User: What is the target, and where does the binder sit on it?

Advisor: It is a low molecular weight phosphatase family protein from unclassified Caldilineaceae, possibly just one domain. The binder, a nanobody, sits on a patch of helices, strands and loops. This discussion concerns computed structures and binding effects, with nothing measured.

User: Here is the target: MHSSPAAPPAVLFVCTLNYYRSRFAHLYFNHLAKGTGLRAESRGLVVDRSRMQGMSYYAGQALQVVGVDVTEGDKRDPVQLTELDIRQAGRLIALCRSEHEPVVAARFPAYWDRFEYWDVLDIDARHTNAALGRDCRRQVERLWMDLRRDIGIG

And the starting nanobody: QVQLQESGGGLVQAGGSLRLSCTTSGLTSRILTLSWFRQAPGEEREFVGAIRWRSGSTDYADSVKGRFTISRDNAKNTFYLQMNSLKTEDTAVYYCAASSFVNGAREAFVRYWGQGTQVTVSS

This is the structural model for those sequences.
Amino acid sequence: MHSSPAAPPAVLFVCTLNYYRSRFAHLYFNHLAKGTGLRAESRGLVVDRSRMQGMSYYAGQALQVVGVDVTEGDKRDPVQLTELDIRQAGRLIALCRSEHEPVVAARFPAYWDRFEYWDVLDIDARHTNAALGRDCRRQVERLWMDLRRDIGIG
Amino acid sequence: QVQLQESGGGLVQAGGSLRLSCTTSGLTSRILTLSWFRQAPGEEREFVGAIRWRSGSTDYADSVKGRFTISRDNAKNTFYLQMNSLKTEDTAVYYCAASSFVNGAREAFVRYWGQGTQVTVSS
């Protein structure tokens, strides 16, 4: 249960593991865009299912703070980014330029100009779940407001 | 507001060449892709090719690769579709399109359309 059945996503959010940041962005975008026909998905650049299964507990908590009702299907395992994903998605957003741009250049050099980059830093000893949620939330909301304005959702 | 206007359509013999123009106005920094689509009578509109606005990179449908080329002239706010080695199957109304998505191949991602220009390839 990891591929889109009918249409490719309008937005594809990408982080390294597809465990926290890209999962939050993906589900929050879909919450904001409910009923509009726009849909997001998420992928990881370097997924390791032997170490990471499901979705970060803390991503779930951050989503609850913003009113997202996380379903059991939403807690699926991380999914590796493929070339097909890149070709089909409407927009591709890698959440942290300093972390992700070098990996994209190494793994997908032909698609260098397909990615947009944000500056949502990974959670580590200096970031809290609240700070990560705020940073990611702000960027998703900005994207949503731009898309509403620029493309006339409908 | 973004406006697109096609020109250059007409009648051409198979094996011939034709260049379409799309004059643009009002493009914002949020427009990421300019594209060409075409629609034959009774068919769905189909992707022909796209140019990514900032990089200049192009993509083409398999049916036209090697025969069609997209280019642009920023001084004239115009982008072009050069069609060579035309076949009768290329007969269609050709539309230029603009999108705020980097994937310009999906009609669902297009926000702005031109009015279309007829290309007829006779045998």

How do they meet?

Advisor: Numbering runs sequentially along each chain, without an antibody scheme. The binder's CDR3 covers target Ala10, Arg87 to Arg91, Leu147 and Ile151. CDR1 reaches target Asp146 and Asp150, while CDR2 meets target Asp113 and Arg114. Each variant changes the binder and is compared with the incumbent, the best design so far.

User: What happens with Ser57Gly + Phe101Asp?

Advisor: Predicted binding is greatly reduced, and no reliable pose emerges. In the starting design, binder Ser57 hydrogen-bonds to target Asp113, and binder Phe101 rests against target Ala10, Gly90, Arg91 and Leu147. Glycine removes the hydroxyl, while aspartate brings charge to a largely nonpolar spot. Either could be responsible.

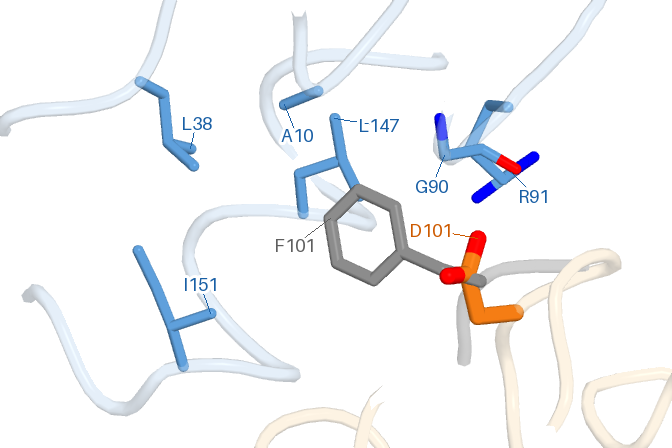
Phe101Asp is shown near target Ala10, Gly90, Arg91 and Leu147, with the old side chain gray, the new one orange and target residues blue. Dashes in these pictures mark polar contacts in a single prediction; a bond that most other predictions lack is treated as absent in the text.

User: And Ser100Pro + Gly104Ala?

Advisor: Computed binding goes up, making this the incumbent. In CDR3, Ser100 only grazes target Arg91, Leu147 and Ile151, whereas proline settles against target Asp150. Position 104 has no lasting contact either way, and binder Arg30 loses its salt bridge to target Asp146. Both changes restrict backbone freedom, so they may help hold the loop in shape.

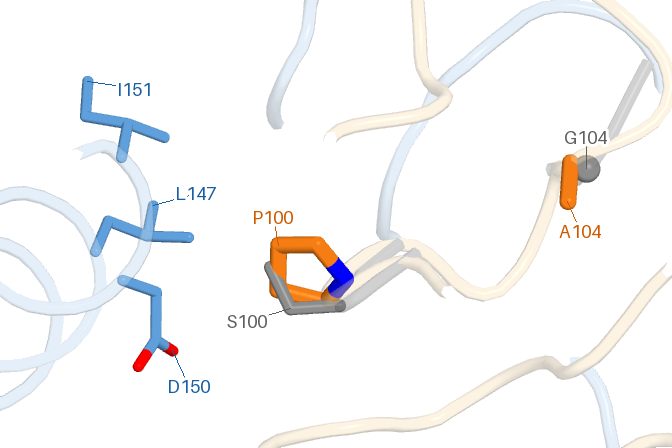
Ser100Pro + Gly104Ala is shown with target Leu147, Asp150 and Ile151.

User: How does Arg30Leu + Val102Pro fare?

Advisor: It ranks far lower, with no dependable placement. Leucine cannot make the salt bridge from binder Arg30 to target Asp150. Binder Val102 lies against target Arg114 and shares a backbone hydrogen bond with target Gly90, which proline, lacking an amide hydrogen, could disrupt.

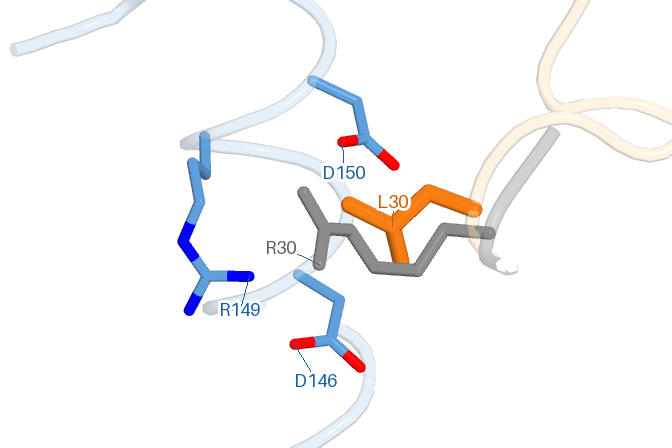
Arg30Leu is laid onto the earlier design's pose, beside target Asp146, Arg149 and Asp150.

User: What about Asp59Tyr + Arg111Trp?

Advisor: Predicted affinity decreases sharply. Tyrosine in CDR2 gives up the salt bridge to target Arg114. In CDR3, tryptophan trades arginine's contact with target Ile151 for target Leu38, Leu147 and Asp150. Meanwhile, binder Ser55 loses its packing against target Trp112 and Asp113, as does binder Pro100 against target Asp150. The bulky rings may push neighbours out of place.

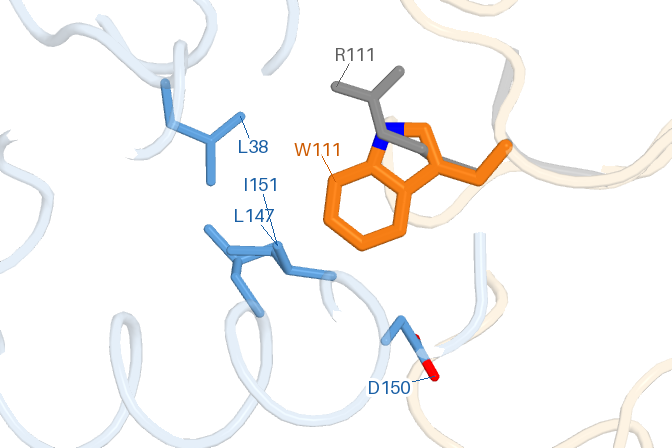
Arg111Trp is shown among target Leu38, Leu147, Asp150 and Ile151.

User: What does Pro100Val + Phe101Met do?

Advisor: It is predicted to be strongly deleterious, and the pose becomes uncertain. The incumbent's two rings cover target Asp150 and the patch around target Ala10 and Leu147. Both replacements are nonpolar but more flexible, suggesting that hydrophobicity alone is not enough here.

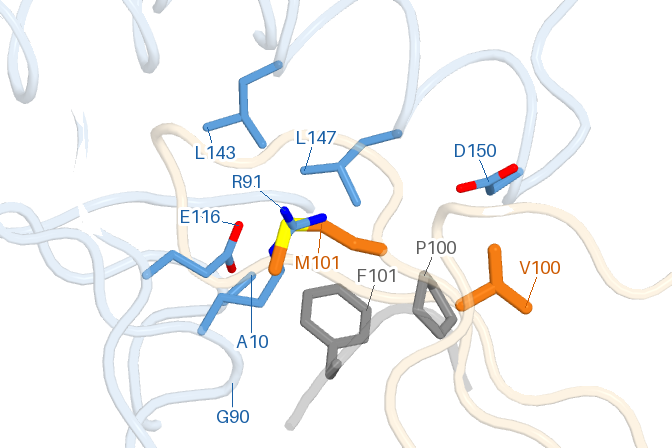
Pro100Val + Phe101Met is laid onto the earlier design's pose, near target Ala10, Arg91, Leu147 and Asp150.

User: And Leu32Gln + Arg111Glu?

Advisor: Computed binding goes down a long way. Position 32 in CDR1 exchanges packing against target Arg91 for a hydrogen bond to target Glu116. Glu111 leaves target Ile151 and lies against target Asp150, where like charges probably repel. Binder Asn103 also shifts, swapping hydrogen bonds to the backbone of target Arg87 and Gln88 for bonds to target Arg114 and the Ile86 backbone.

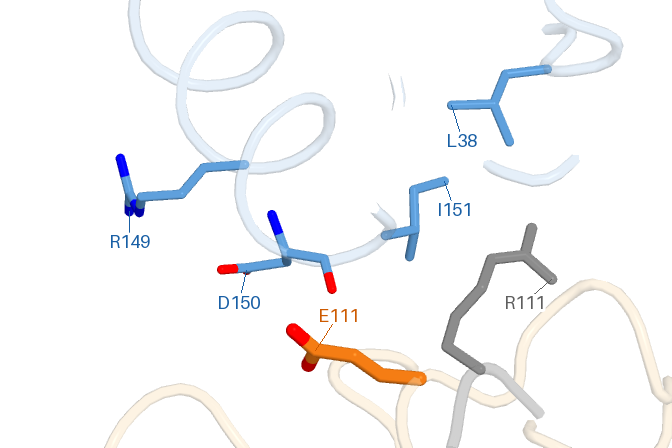
Arg111Glu is shown near target Arg149, Asp150 and Ile151.

User: How about Pro100Arg + Arg111Gly?

Advisor: Predicted binding is reduced. Binder Arg100 keeps proline's contact with target Asp150, adding salt bridges to target Asp146 and Asp150 and hydrogen bonds to target Arg91 and the Asp146 backbone. However, binder Arg30 switches from target Asp150 to Asp146, and Gly111 leaves target Ile151 uncovered. The new bridges apparently cannot repay the lost packing or rigidity.

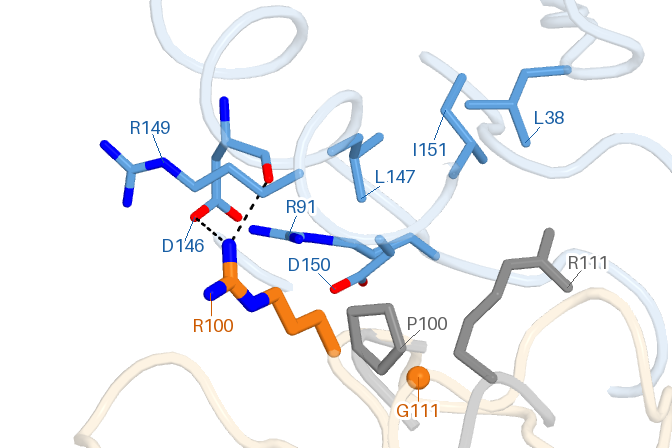
Pro100Arg + Arg111Gly is shown with target Arg91, Asp146, Asp150 and Ile151.

User: What comes of Ser57Asp + Phe101Leu?

Advisor: The variant ranks much lower and has no trustworthy pose. Aspartate would put a negative charge where serine hydrogen-bonds to target Asp113. Leucine lacks the broad, flat ring that binder Phe101 lays against target Ala10, Gly90, Arg91 and Leu147. The two effects cannot be separated.

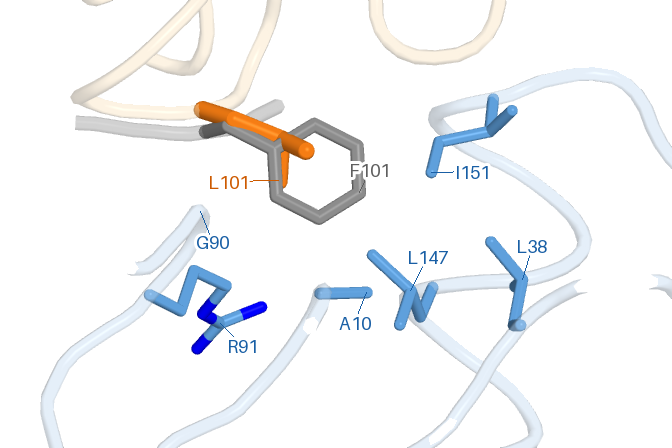
Phe101Leu is shown near target Ala10, Gly90, Arg91 and Leu147.

User: And Leu32Val + Tyr112Met?

Advisor: Predicted affinity decreases steeply. The shorter valine no longer reaches target Arg91. Methionine lacks the hydroxyl of binder Tyr112, and the hydrogen bond to the backbone of target Asp150 disappears. Binder Arg52 also loses its packing against target Asp113. Reach and hydrogen bonding may both matter at these positions.

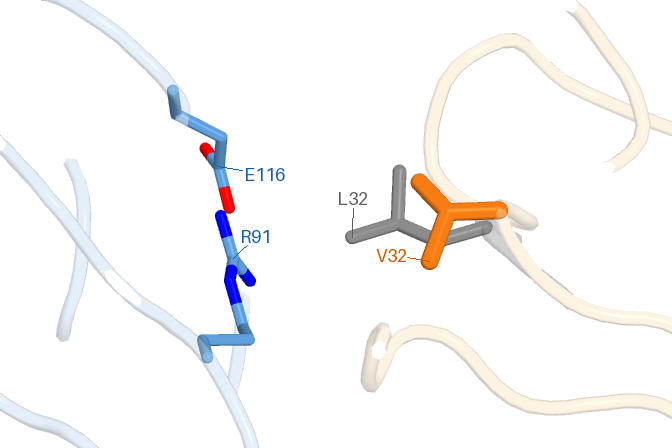
Leu32Val is shown beside target Arg91 and Glu116.

User: What about Ser57Arg + Phe101Asp + Arg106Lys + Arg111Gly?

Advisor: Computed binding goes down heavily, and the nanobody moves to another site. Its contacts from these positions to target Asp113, the Ala10 patch, Pro8 and Ile151 are gone. Instead, binder Arg57 hydrogen-bonds to the backbone of target Ser50, binder Asp101 engages target Tyr19 and Ser56 to Tyr58, binder Lys106 pairs with target Asp122, and binder Gly111 skims target Tyr58. These contacts say little about the original site.

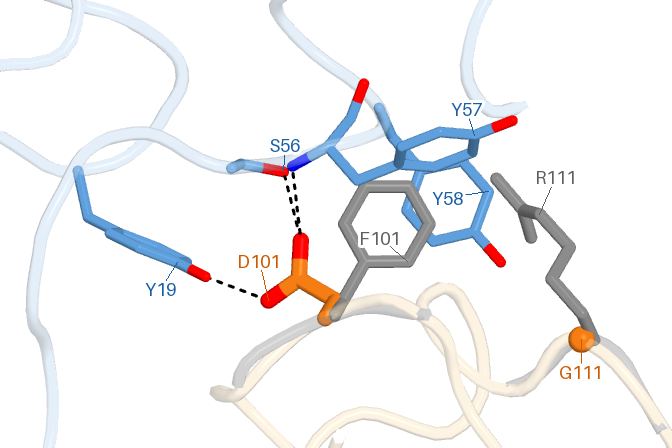
Phe101Asp + Arg111Gly is shown by target Tyr19, Ser56, Tyr57 and Tyr58, with the old binder laid onto the new pose.

User: How does Arg106Asn + Arg111Lys do?

Advisor: Predicted binding is improved, and this becomes the incumbent. Binder Asn106 only brushes target Pro8, which arginine lies against, while binder Lys111 preserves the contact with target Ile151. The contacts don't explain the gain, though they suggest that close packing against target Pro8 from position 106 is dispensable.

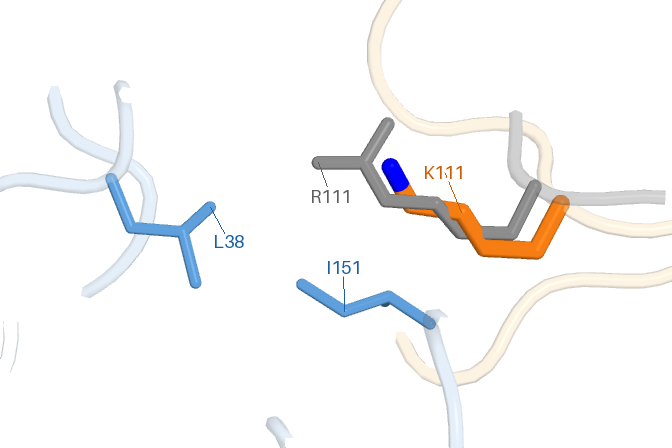
Arg111Lys is shown near target Leu38 and Ile151.

User: And Trp53Thr + Arg54Lys?

Advisor: It ranks higher and is carried forward. Neither CDR2 position holds a contact with the target before or after. Binder Phe109 gains contact with target Ala89, so the effect may be indirect, but the cause is unclear.

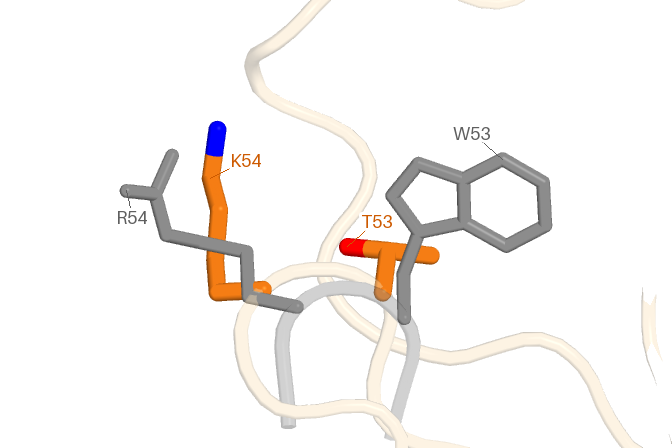
Trp53Thr + Arg54Lys is shown, with no target residue close enough to draw.

User: What happens with Thr33Ser + Arg52Leu + Asp59Gln + Lys111Ile?

Advisor: Predicted affinity increases, giving a new incumbent. Binder Leu52 still touches target Asp113, losing arginine's salt bridge but also its contact with the like-charged target Arg114. Binder Gln59 drops the bridge to target Arg114, and position 33 stays out of contact. Binder Ile111 gives up lysine's backbone hydrogen bond to target Ile151 but keeps the packing, a natural nonpolar match. Binder Pro100 gains contact with target Leu147 and a backbone hydrogen bond to target Arg91. No single change can be credited, but both salt bridges appear expendable in this combination.

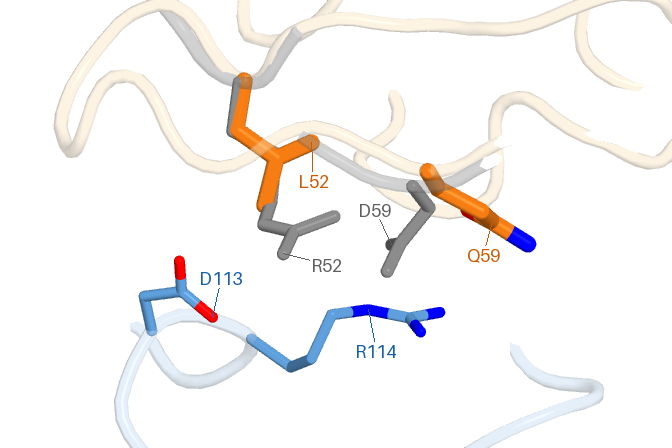
Arg52Leu + Asp59Gln is shown beside target Asp113 and Arg114.

User: How about Arg30Tyr + Ser57Tyr + Ala108Trp + Phe109Ser?

Advisor: The set is predicted to be highly deleterious, leaving no credible pose. The tyrosines replace the binder's salt-bridge partner for target Asp150 and its small hydrogen-bond partner for target Asp113. Tryptophan adds bulk at a position without target contact. Serine removes the ring spanning target Pro8, Pro9, Ala10, Ala89 and Gly90. Any of these could unsettle the interface.

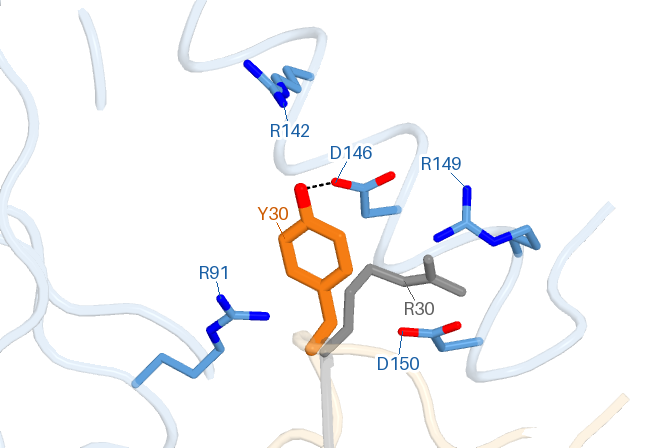
Arg30Tyr is shown near target Asp146, Arg149 and Asp150.

User: And Pro100Trp + Val102Trp + Asn106Asp + Ile111His?

Advisor: This ranks far lower. Binder Trp100 touches target Asp150 and Ile151 and hydrogen-bonds to the former's backbone, but loses proline's hold on target Arg91 and Leu147. Binder Trp102 keeps valine's contacts and spreads onto target Ile86, Arg87, Arg91 and Leu92. Binder Asp106 still grazes target Pro8, and His111 still meets target Ile151. The added contacts may come at the cost of straining CDR3.

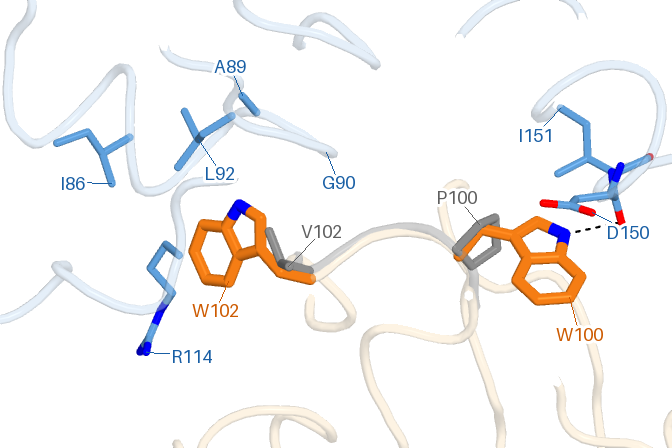
Pro100Trp + Val102Trp is shown with target Ile86, Gly90, Leu92, Arg114, Asp150 and Ile151.

User: What about Asn103Ser + Ala108Glu + Phe109Leu + Tyr112Glu?

Advisor: Predicted binding is severely reduced. Binder Asn103 hydrogen-bonds along the target backbone from Arg87 to Gly90, which the shorter serine hardly reaches. Leucine retains only a trace of binder Phe109's broad contact, at target Gly90. Neither glutamate engages the target, so binder Tyr112's bond to the backbone of target Asp150 is lost, as is binder Pro100's bond to target Arg91. Much of CDR3's grip seems to go at once.

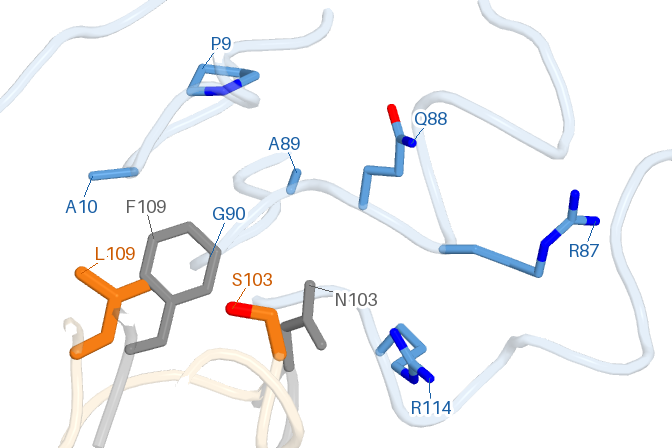
Asn103Ser + Phe109Leu is shown near target Pro9, Ala10 and Arg87 to Gly90.

User: Which design comes out best overall?

Advisor: The one carrying Thr33Ser + Arg52Leu + Trp53Thr + Arg54Lys + Asp59Gln + Ser100Pro + Gly104Ala + Arg106Asn + Arg111Ile. It ranks far higher than the start, with a confidently predicted interface.

Its sequence is: QVQLQESGGGLVQAGGSLRLSCTTSGLTSRILSLSWFRQAPGEEREFVGAILTKSGSTQYADSVKGRFTISRDNAKNTFYLQMNSLKTEDTAVYYCAASPFVNAANEAFVIYWGQGTQVTVSS

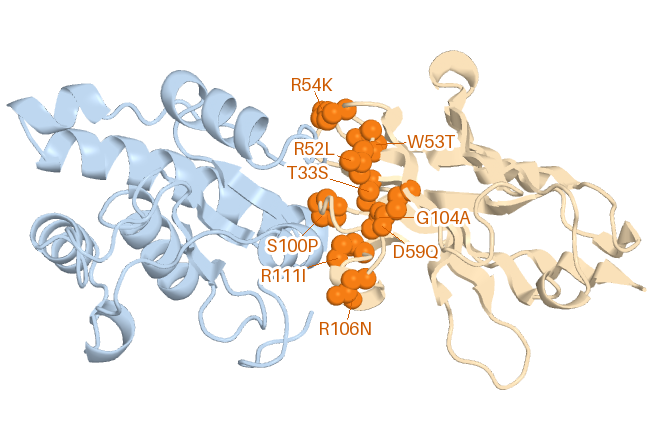
The final complex is shown with the target pale blue, the binder pale orange and side chains that differ from the start as orange spheres.

User: So what does this target want from a binder?

Advisor: The predictions favor a well-shaped CDR3, though changes always come in groups, so individual roles are inferred. That means binder Pro100 against target Leu147 and Asp150, aromatic rings at binder 101 and 109 over target Ala10 and Gly90, and binder Val102 and Asn103 hydrogen-bonding to the target backbone around Gly90. Binder 111 suits isoleucine or lysine against target Ile151, with Tyr112 bonding to the backbone of target Asp150.

Outside CDR3, they favor binder Arg30 paired with target Asp150, binder Leu32 against target Arg91, and small hydroxyl side chains at binder 55 and 57 for target Asp113. Binder 52 and 59 need not be charged. They argue against acidic side chains beside target Asp113 or Asp150, replacing either phenylalanine, and crowding CDR3 with tryptophan just to add contacts.